The binder covers a patch of loops and helix edges on an HMA domain-containing protein from Bacillales. The patch offers a large aromatic tryptophan, a pair of small alanines and several negatively charged aspartates.

Target sequence: MITRTVSIENMDQTDEEKLSKALYDIWGVRKIKVNSMSGEAVISFDEDAASFMDFEQAIKDCGYNILSSDE

The starting design, an 89-residue minibinder: PSRKEILSEAKKNYKKFGFSKKQQKAVELALEEREKNGGKVSEKELYQIMANAMEKVFGPPQSKKPLPKFPSNMQKMFKLLIRLIVYNQ

A model of the two together, with the target as the first chain:
């Protein structure tokens, strides 16, 4: 299991639920925490089932910009 | 096409698609299930067979939706299997 944090531009409270729902759609997801006040999403997932790129693409597909991610 | 032929073609793509050993096992289980069902499957049936195989290997999906999204590399494999199986039966 891997945990990654991403910073997302211009996220507000209504974006938290939308983004969390989209990230939980991805097979291998374990836990999603989205904090619009910090603009961060913490993503825990099974690396044998998914790559972090799958979550990044889902964030971009929702229309959000990723500012940075820890590696 | 036989299970052996389909599996041989799938194996050529494991490295290219970045498949883990668990993902490789899921493909094997899916093809075994297809063969038990007589080998002919619709696109919908193949999706379900692969989803069941993923569940056996990785546990149930967290999504409450009936059709959770496959990871991108597994989606590529699914599209390959559609062409090898559904379009050739």
């Amino acid at each position: 299991m891997i945990t990654r944090t991403v910073s997302i531009e211009n996220m507000d409270q209504t974006d938290e639920e939308k983004l969390s729902k989209a990230l939980y759609d991805i097979w291998g997801v374990r836990k999603i925490k989205v904090n619009s006040m910090s603009g961060e999403a913490v993503i825990s997932f099974d690396e044998d089932a998914a790559s972090f790129m799958d979550f990044e693409q889902a964030i971009k597909d929702c229309g959000y910009n990723i500012l940075s991610s820890d590696e | 096409p036989s299970r052996k032929e389909i599996l041989s073609e799938a194996k050529k793509n494991y490295k290219k698609f970045g498949f883990s050993k668990k993902q490789q096992k899921a493909v094997e289980l899916a093809l075994e299930e297809r063969e038990k069902n007589g080998g002919k499957v619709s696109e919908k049936e193949l999706y379900q067979i692969m989803a069941n195989a993923m569940e056996k290997v990785f546990g149930p999906p967290q999504s409450k939706k009936p059709l959770p999204k496959f990871p991108s590399n597994m989606q590529k494999m699914f599209k390959l299997l559609i062409r090898l199986i559904v379009y050739n039966q």

All structures and binding effects described here are inferred by computation, and none has been measured.

At the outset, binder residues Ala51, Met54, Pro61, Pro68, Phe70 and Pro71 gather around target Trp27. The binder's Ser20, Lys22, Gln23 and Phe58 meet the target loop carrying Asp48 and Ala49. This design is the running best until a mutant beats it, and only such a mutant passes its changes on.

What happens with Ser20→Asn, Gly59→Ile and Phe70→Tyr in the binder? Predicted affinity falls. Ser20 normally hydrogen-bonds to the backbone of target Asp48, while Phe70 rests against target Trp27 and Gly59 grazes it. The mutant cannot be placed reliably on the target, so its new contacts are unknown. Each replacement is larger, which makes crowding a possible cause.

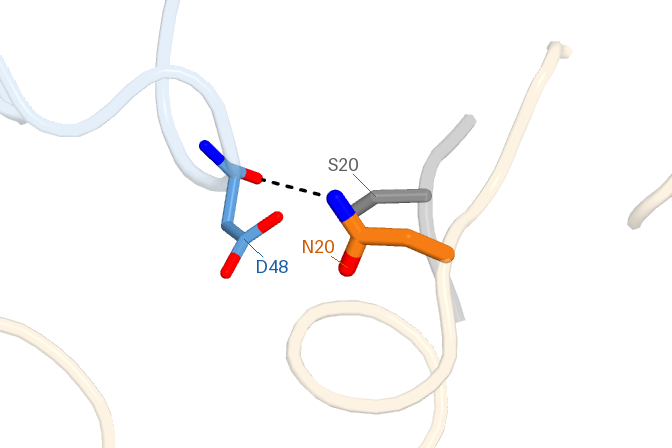
Ser20→Asn beside target Asp48, with the old side chain in gray, the new one in orange and the target in blue. Here and below, any dashes link polar atoms that lie close in one sampled model; the text follows the consensus of the predictions, so the two can differ.

Do Ile6→Ala and Lys36→Arg make a difference? Predicted affinity stays about level, and neither change is kept. These positions lie in the binder's first and second helices, with no lasting contact with the target before or after.

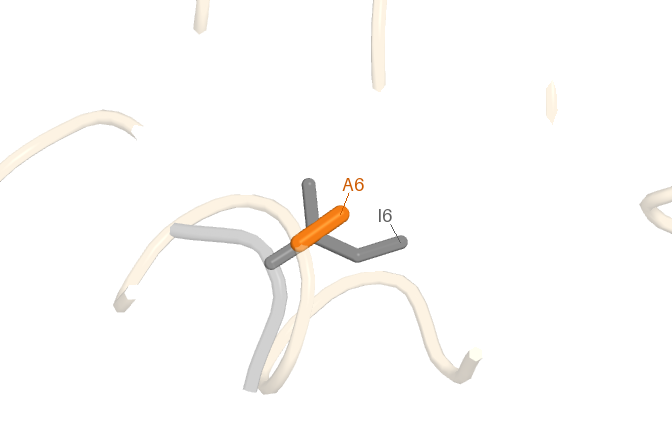
Ile6→Ala, with no target residue near enough to draw.

How about Lys65→Ser with Ser72→Ala? Predicted affinity rises, and this mutant becomes the running best. In the binder's long loop, position 65 gives up a salt bridge to target Asp25. In the fourth helix, position 72 loses its side-chain hydrogen bond to target Asp54 but keeps the backbone one.

Meanwhile, binder Ser63 gains a backbone hydrogen bond with target Tyr24, and binder Glu55 takes over from Ala51 against target Trp27. A better-seated loop may outweigh the lost bonds, though neither change can be credited alone.

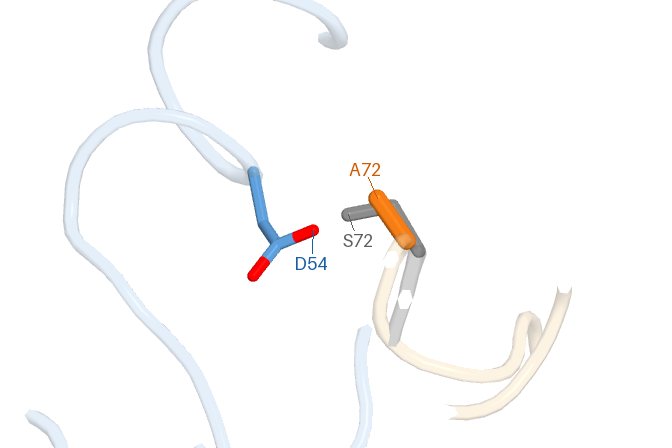
Ser72→Ala next to target Asp54.

What do Phe58→Met, Ser65→Thr and Ala72→Leu do together? They are predicted to impair binding. Phe58, in the third helix, spans target Asp48 and Ala49, whereas methionine reaches only Ala49. Leu72 adds contact with target Met53 and Asp54, and Thr65 still only brushes target Asp25. Binder Gln62 and Ser63 lose hydrogen bonds to the target backbone, so the losses seem to exceed what leucine adds.

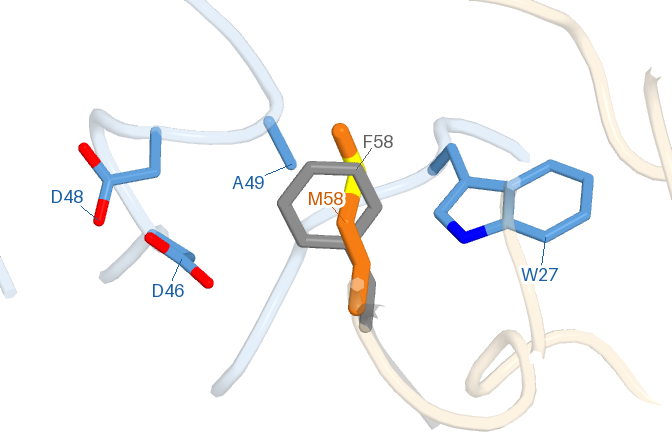
Phe58→Met among target Trp27, Asp46, Asp48 and Ala49.

Does pairing Arg34→Leu with Gln62→Glu matter? Predicted affinity is essentially unchanged, so the running best stands. Position 34 makes no sustained target contact in either form. In the long loop, Glu62 still lies against target Tyr24 and Val29, but loses glutamine's contact with Arg30 and its hydrogen bond to the Val29 backbone. A new bond from the backbone of binder Phe58 to target Arg30 may compensate.

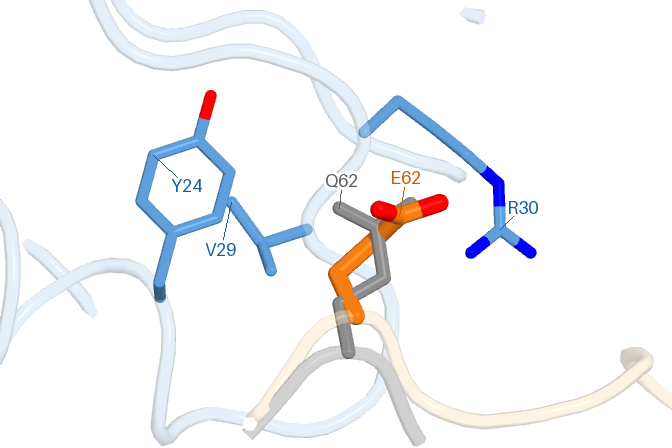
Gln62→Glu with target Tyr24, Val29 and Arg30.

What follows from Met54→Leu, Leu67→Phe and Phe70→Gly? Predicted affinity falls sharply. Met54 and Phe70 both press on target Trp27 in the running best, while Leu67 only skims target Asp25. No dependable bound structure emerges for the mutant. Glycine removes an entire ring and leucine branches where methionine is slender, so a disrupted pocket for Trp27 is a reasonable guess.

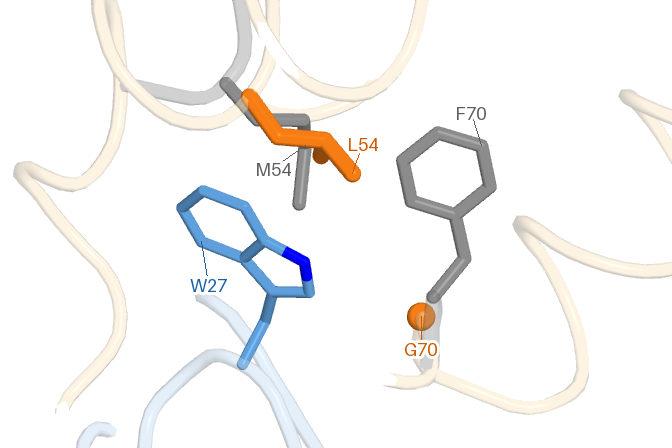
Phe70→Gly and Met54→Leu around target Trp27.

How does the binder fare with Glu5→Ala and Leu67→Tyr? Predicted affinity increases, and both changes carry forward. Position 5, in the first helix, has no regular target partner, and Tyr67 touches target Asp25 as lightly as leucine does. The contacts do not explain this gain.

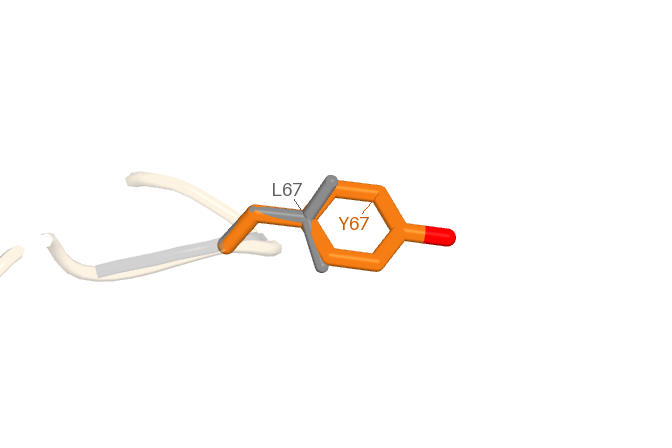
Leu67→Tyr, with no target residue close enough to show.

What about Gln23→Tyr alongside Phe58→Tyr? This pair is predicted to impair binding severely. Gln23, in the second helix, hydrogen-bonds to the backbone of target Ala49, and Phe58 lies against the same target loop. The mutant's placement is uncertain. A rigid ring at 23 may be unable to reproduce that bond, and an added hydroxyl at 58 may fit poorly.

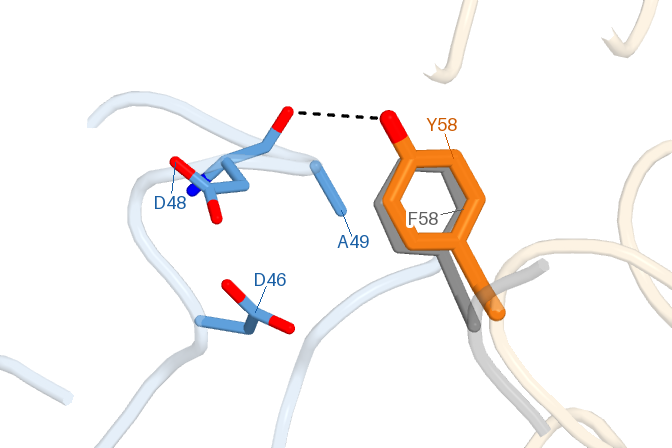
Phe58→Tyr near target Asp46, Asp48 and Ala49.

Where do Phe70→Asp and Pro71→Tyr lead? Predicted affinity decreases steeply. Both original loop residues contact target Trp27, and Pro71 also meets target Ala49 and Ala50. Without a trustworthy model of the new complex, chemistry offers only a likely reason: aspartate puts a charge into a nonpolar contact, and tyrosine trades proline's compact, stiff ring for a bulky one.

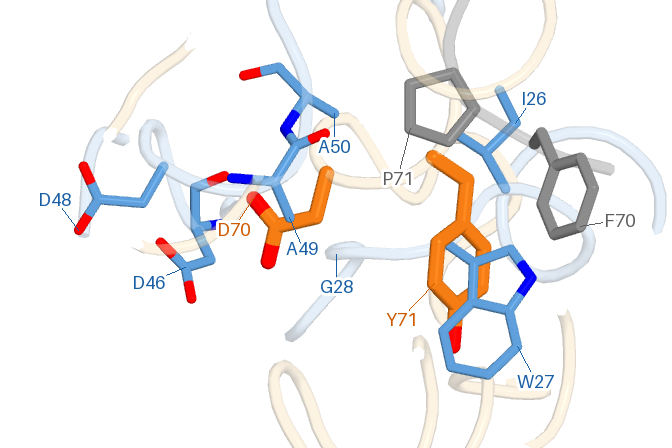
Pro71→Tyr and Phe70→Asp, with the mutant laid onto the earlier design's pose, near target residues including Trp27, Ala49 and Ala50.

What is the effect of Gly59→Leu with Phe70→Ala? There is a large fall in predicted affinity. Leu59 reaches target Arg30, but Ala70 scarcely meets target Trp27. Binder Gln62 also lets go of target Val29 and Arg30. New contacts from binder Phe58 to target Trp27 and from binder Lys69 to target Ile26 apparently cannot make up the difference.

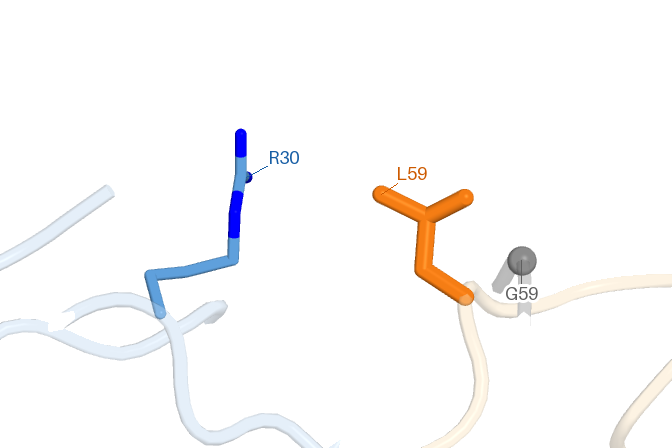
Gly59→Leu beside target Arg30.

How do Phe58→Ala and Pro68→Leu play out? Predicted affinity decreases greatly. Ala58 makes a backbone hydrogen bond to target Arg30 but no longer covers Asp48 and Ala49. Leu68 keeps contact with target Trp27 and adds Asp25. Binder Lys22 shifts its salt bridge from target Asp48 to Asp46, and binder Gln62 loses its bonds to the target backbone. The missing phenyl ring, a looser loop without proline, or both could be responsible.

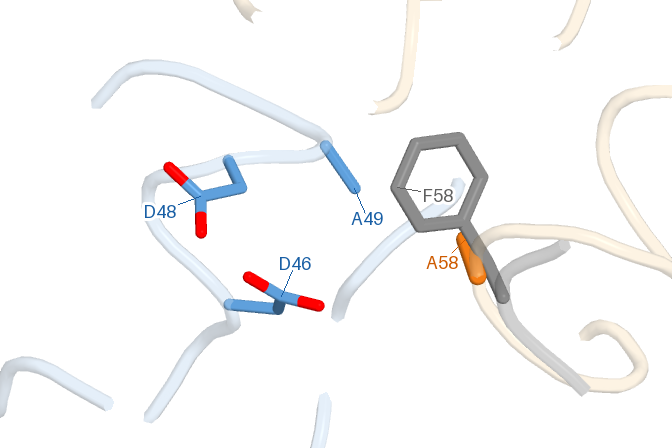
Phe58→Ala facing target Asp46, Asp48 and Ala49.

What comes of Gln23→Lys and Phe58→Asn? They are predicted to impair binding heavily. At stake are Gln23's bond to the target Ala49 backbone and Phe58's fit against that loop, and the mutant has no convincing docked arrangement. Lysine lacks glutamine's amide, while small, polar asparagine is probably a poor substitute for a broad nonpolar ring.

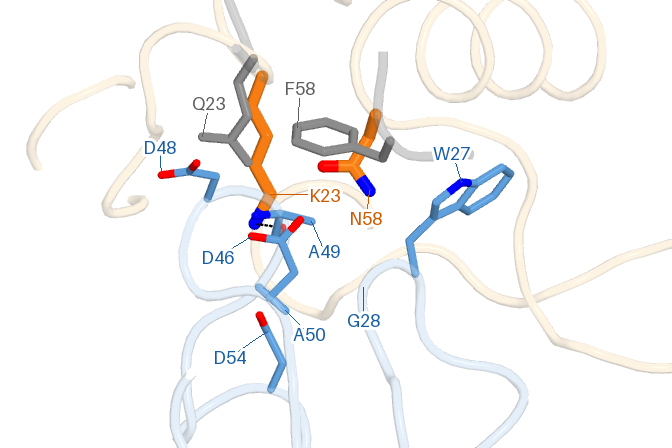
Phe58→Asn and Gln23→Lys among target residues including Trp27, Asp48, Ala49 and Asp54.

Do Glu55→Ser and Ser63→Asn shift the balance? Predicted affinity falls. Asn63 preserves serine's hydrogen bonds with target Tyr24 and Asp25, but the short Ser55 hardly reaches target Trp27. Contacts between binder Gln62 and target Arg30, and between binder Lys69 and target Asp25, also loosen. Reduced packing is a plausible cause.

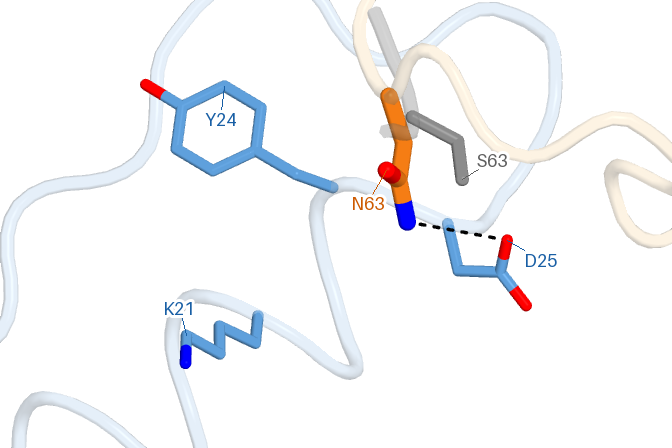
Ser63→Asn with target Lys21, Tyr24 and Asp25.

What if the long loop takes Pro60→Leu and Gln62→Trp? Predicted affinity falls a long way. Leu60 loses proline's faint touch on target Trp27. Trp62 spreads over target Trp27, Gly28, Arg30 and Ala49, giving up glutamine's hydrogen bonds to the target backbone. Binder Pro61 comes off Trp27, and binder Ser63 loses its bonds to target Tyr24 and Asp25. Although binder Ser65 picks up Asp25, the loop appears to settle into a poorer fit.

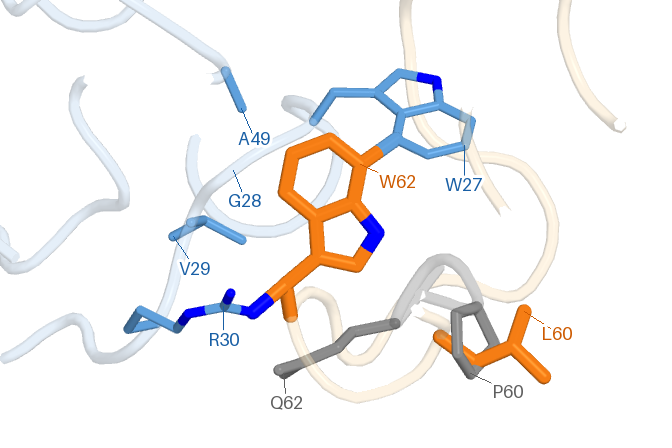
Gln62→Trp and Pro60→Leu, with the old binder laid onto the new pose, near target Trp27, Gly28, Val29, Arg30 and Ala49.

How does Gln23→Asn combine with Ala51→Phe? The mutant's predicted affinity decreases. Asparagine is one carbon shorter than glutamine and misses the hydrogen bond to target Ala49. Phe51 makes fuller contact with target Trp27, and the backbone of binder Gly59 gains a bond to it, but binder Glu55 loses its packing there and Lys69 its backbone bond. Extra bulk may simply displace existing contacts.

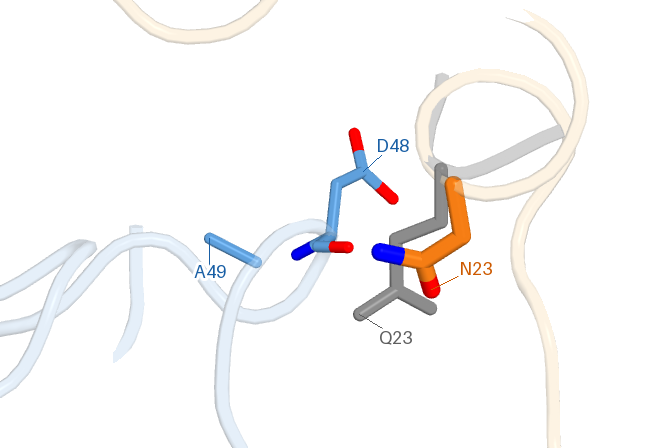
Gln23→Asn next to target Asp48 and Ala49.

What do Lys44→Asp, Gln62→Glu and Lys79→Glu bring? They are predicted to improve binding, and all three join the running best. Positions 44 and 79, in the third and fourth helices, have no persistent target contact. Glu62 stays against target Tyr24 and Val29 but drops its hydrogen bonds and its contact with Arg30, while binder Lys69 gains contact with target Ile26.

These contacts leave the gain largely unexplained. Gln62→Glu also appears in an earlier mutant with no net effect, so it cannot simply take the credit.

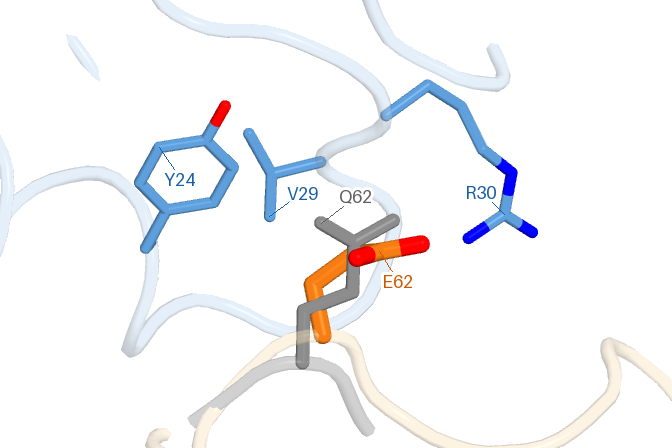
Gln62→Glu alongside target Tyr24, Val29 and Arg30.

And Gly39→Ala with Ala53→Gly? Predicted affinity rises, making this the running best. Neither position 39, in a loop, nor position 53, in the third helix, holds on to the target before or after. However, Tyr47 in that binder helix now hydrogen-bonds to target Trp27, perhaps through a small adjustment in how the helix sits.

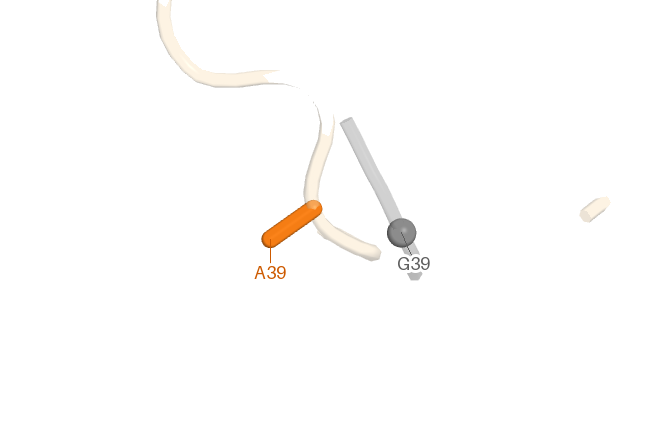
Gly39→Ala, with no target residue within drawing range.

What results from Lys22→His, Ser65→Tyr and Phe70→Val? Predicted affinity decreases sharply. In the running best, Lys22 forms a salt bridge with target Asp48, Ser65 grazes target Asp25 and Phe70 leans on target Trp27. The mutant's binding position is unresolved. Histidine is mostly uncharged at neutral pH and valine has no ring, so both the bridge and the aromatic contact may suffer.

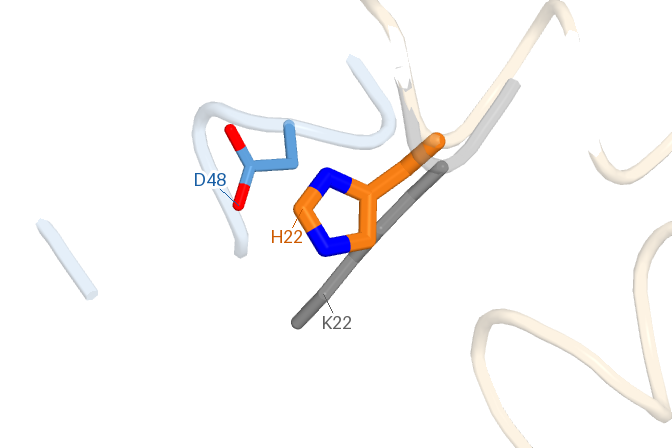
Lys22→His beside target Asp48.

How does the design respond to Phe78→Tyr and Ile82→Leu? Predicted affinity falls, and the changes are dropped. Neither of these fourth-helix positions steadily meets the target in either form, yet the bond from binder Tyr47 to target Trp27 disappears. Altered packing within the binder may be felt at the interface.

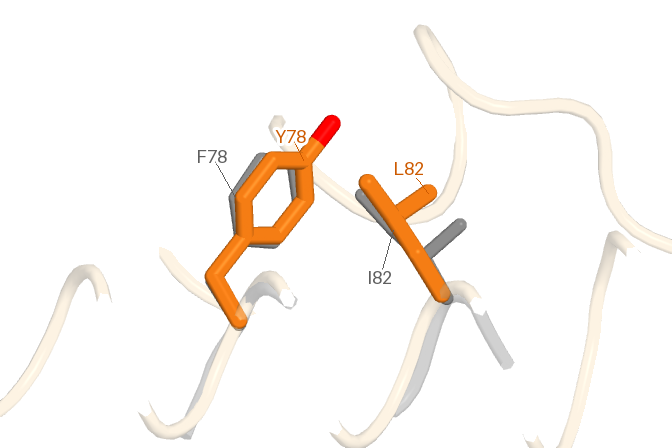
Phe78→Tyr and Ile82→Leu, with no target residue near enough to appear.

The overall best is the mutant that adds Gly39→Ala and Ala53→Gly to the inherited Glu5→Ala, Lys44→Asp, Gln62→Glu, Lys65→Ser, Leu67→Tyr, Ser72→Ala and Lys79→Glu. Its predicted affinity is far above that of the starting design, and its interface is modelled with confidence.

Final sequence: PSRKAILSEAKKNYKKFGFSKKQQKAVELALEEREKNGAKVSEDELYQIMANGMEKVFGPPESKSPYPKFPANMQKMFELLIRLIVYNQ

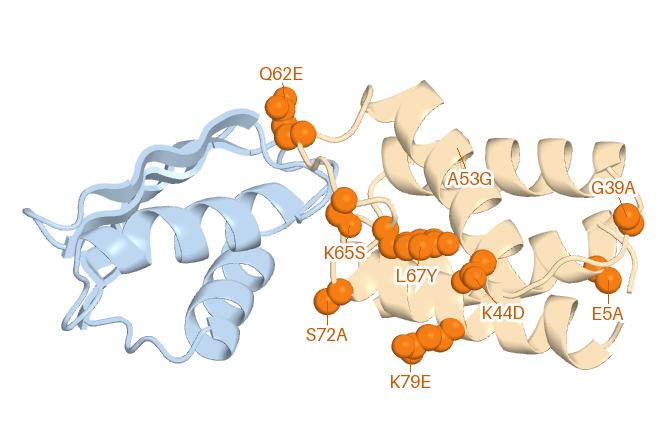
The whole final complex, with the target in pale blue, the binder in pale orange and side chains that differ from the start as orange spheres.

The predictions favor a binder that surrounds target Trp27 with a mostly nonpolar pocket, here Ala51, Met54, Pro61, Pro68, Phe70 and Pro71, with a hydrogen bond from Tyr47. At the target's Asp48 and Ala49, they favor phenylalanine at binder position 58, a positive lysine at 22, and serine at 20 and glutamine at 23 to bond with the backbone. Every mutant replacing Phe58 or Phe70 loses predicted affinity, even with tyrosine, although each carries other changes too.

Around this core, the favored design holds target Tyr24 and Asp25 through binder Ser63 and the Lys69 backbone, and target Asp54 through the Ala72 backbone. Small side chains suffice at binder positions 65 and 72, and position 62 accepts glutamine or glutamate. The predictions argue against stripping or charging the tryptophan pocket, and against adding bulk that displaces existing hydrogen bonds. They also reward attention to positions away from the interface, where even modest changes can move predicted affinity either way.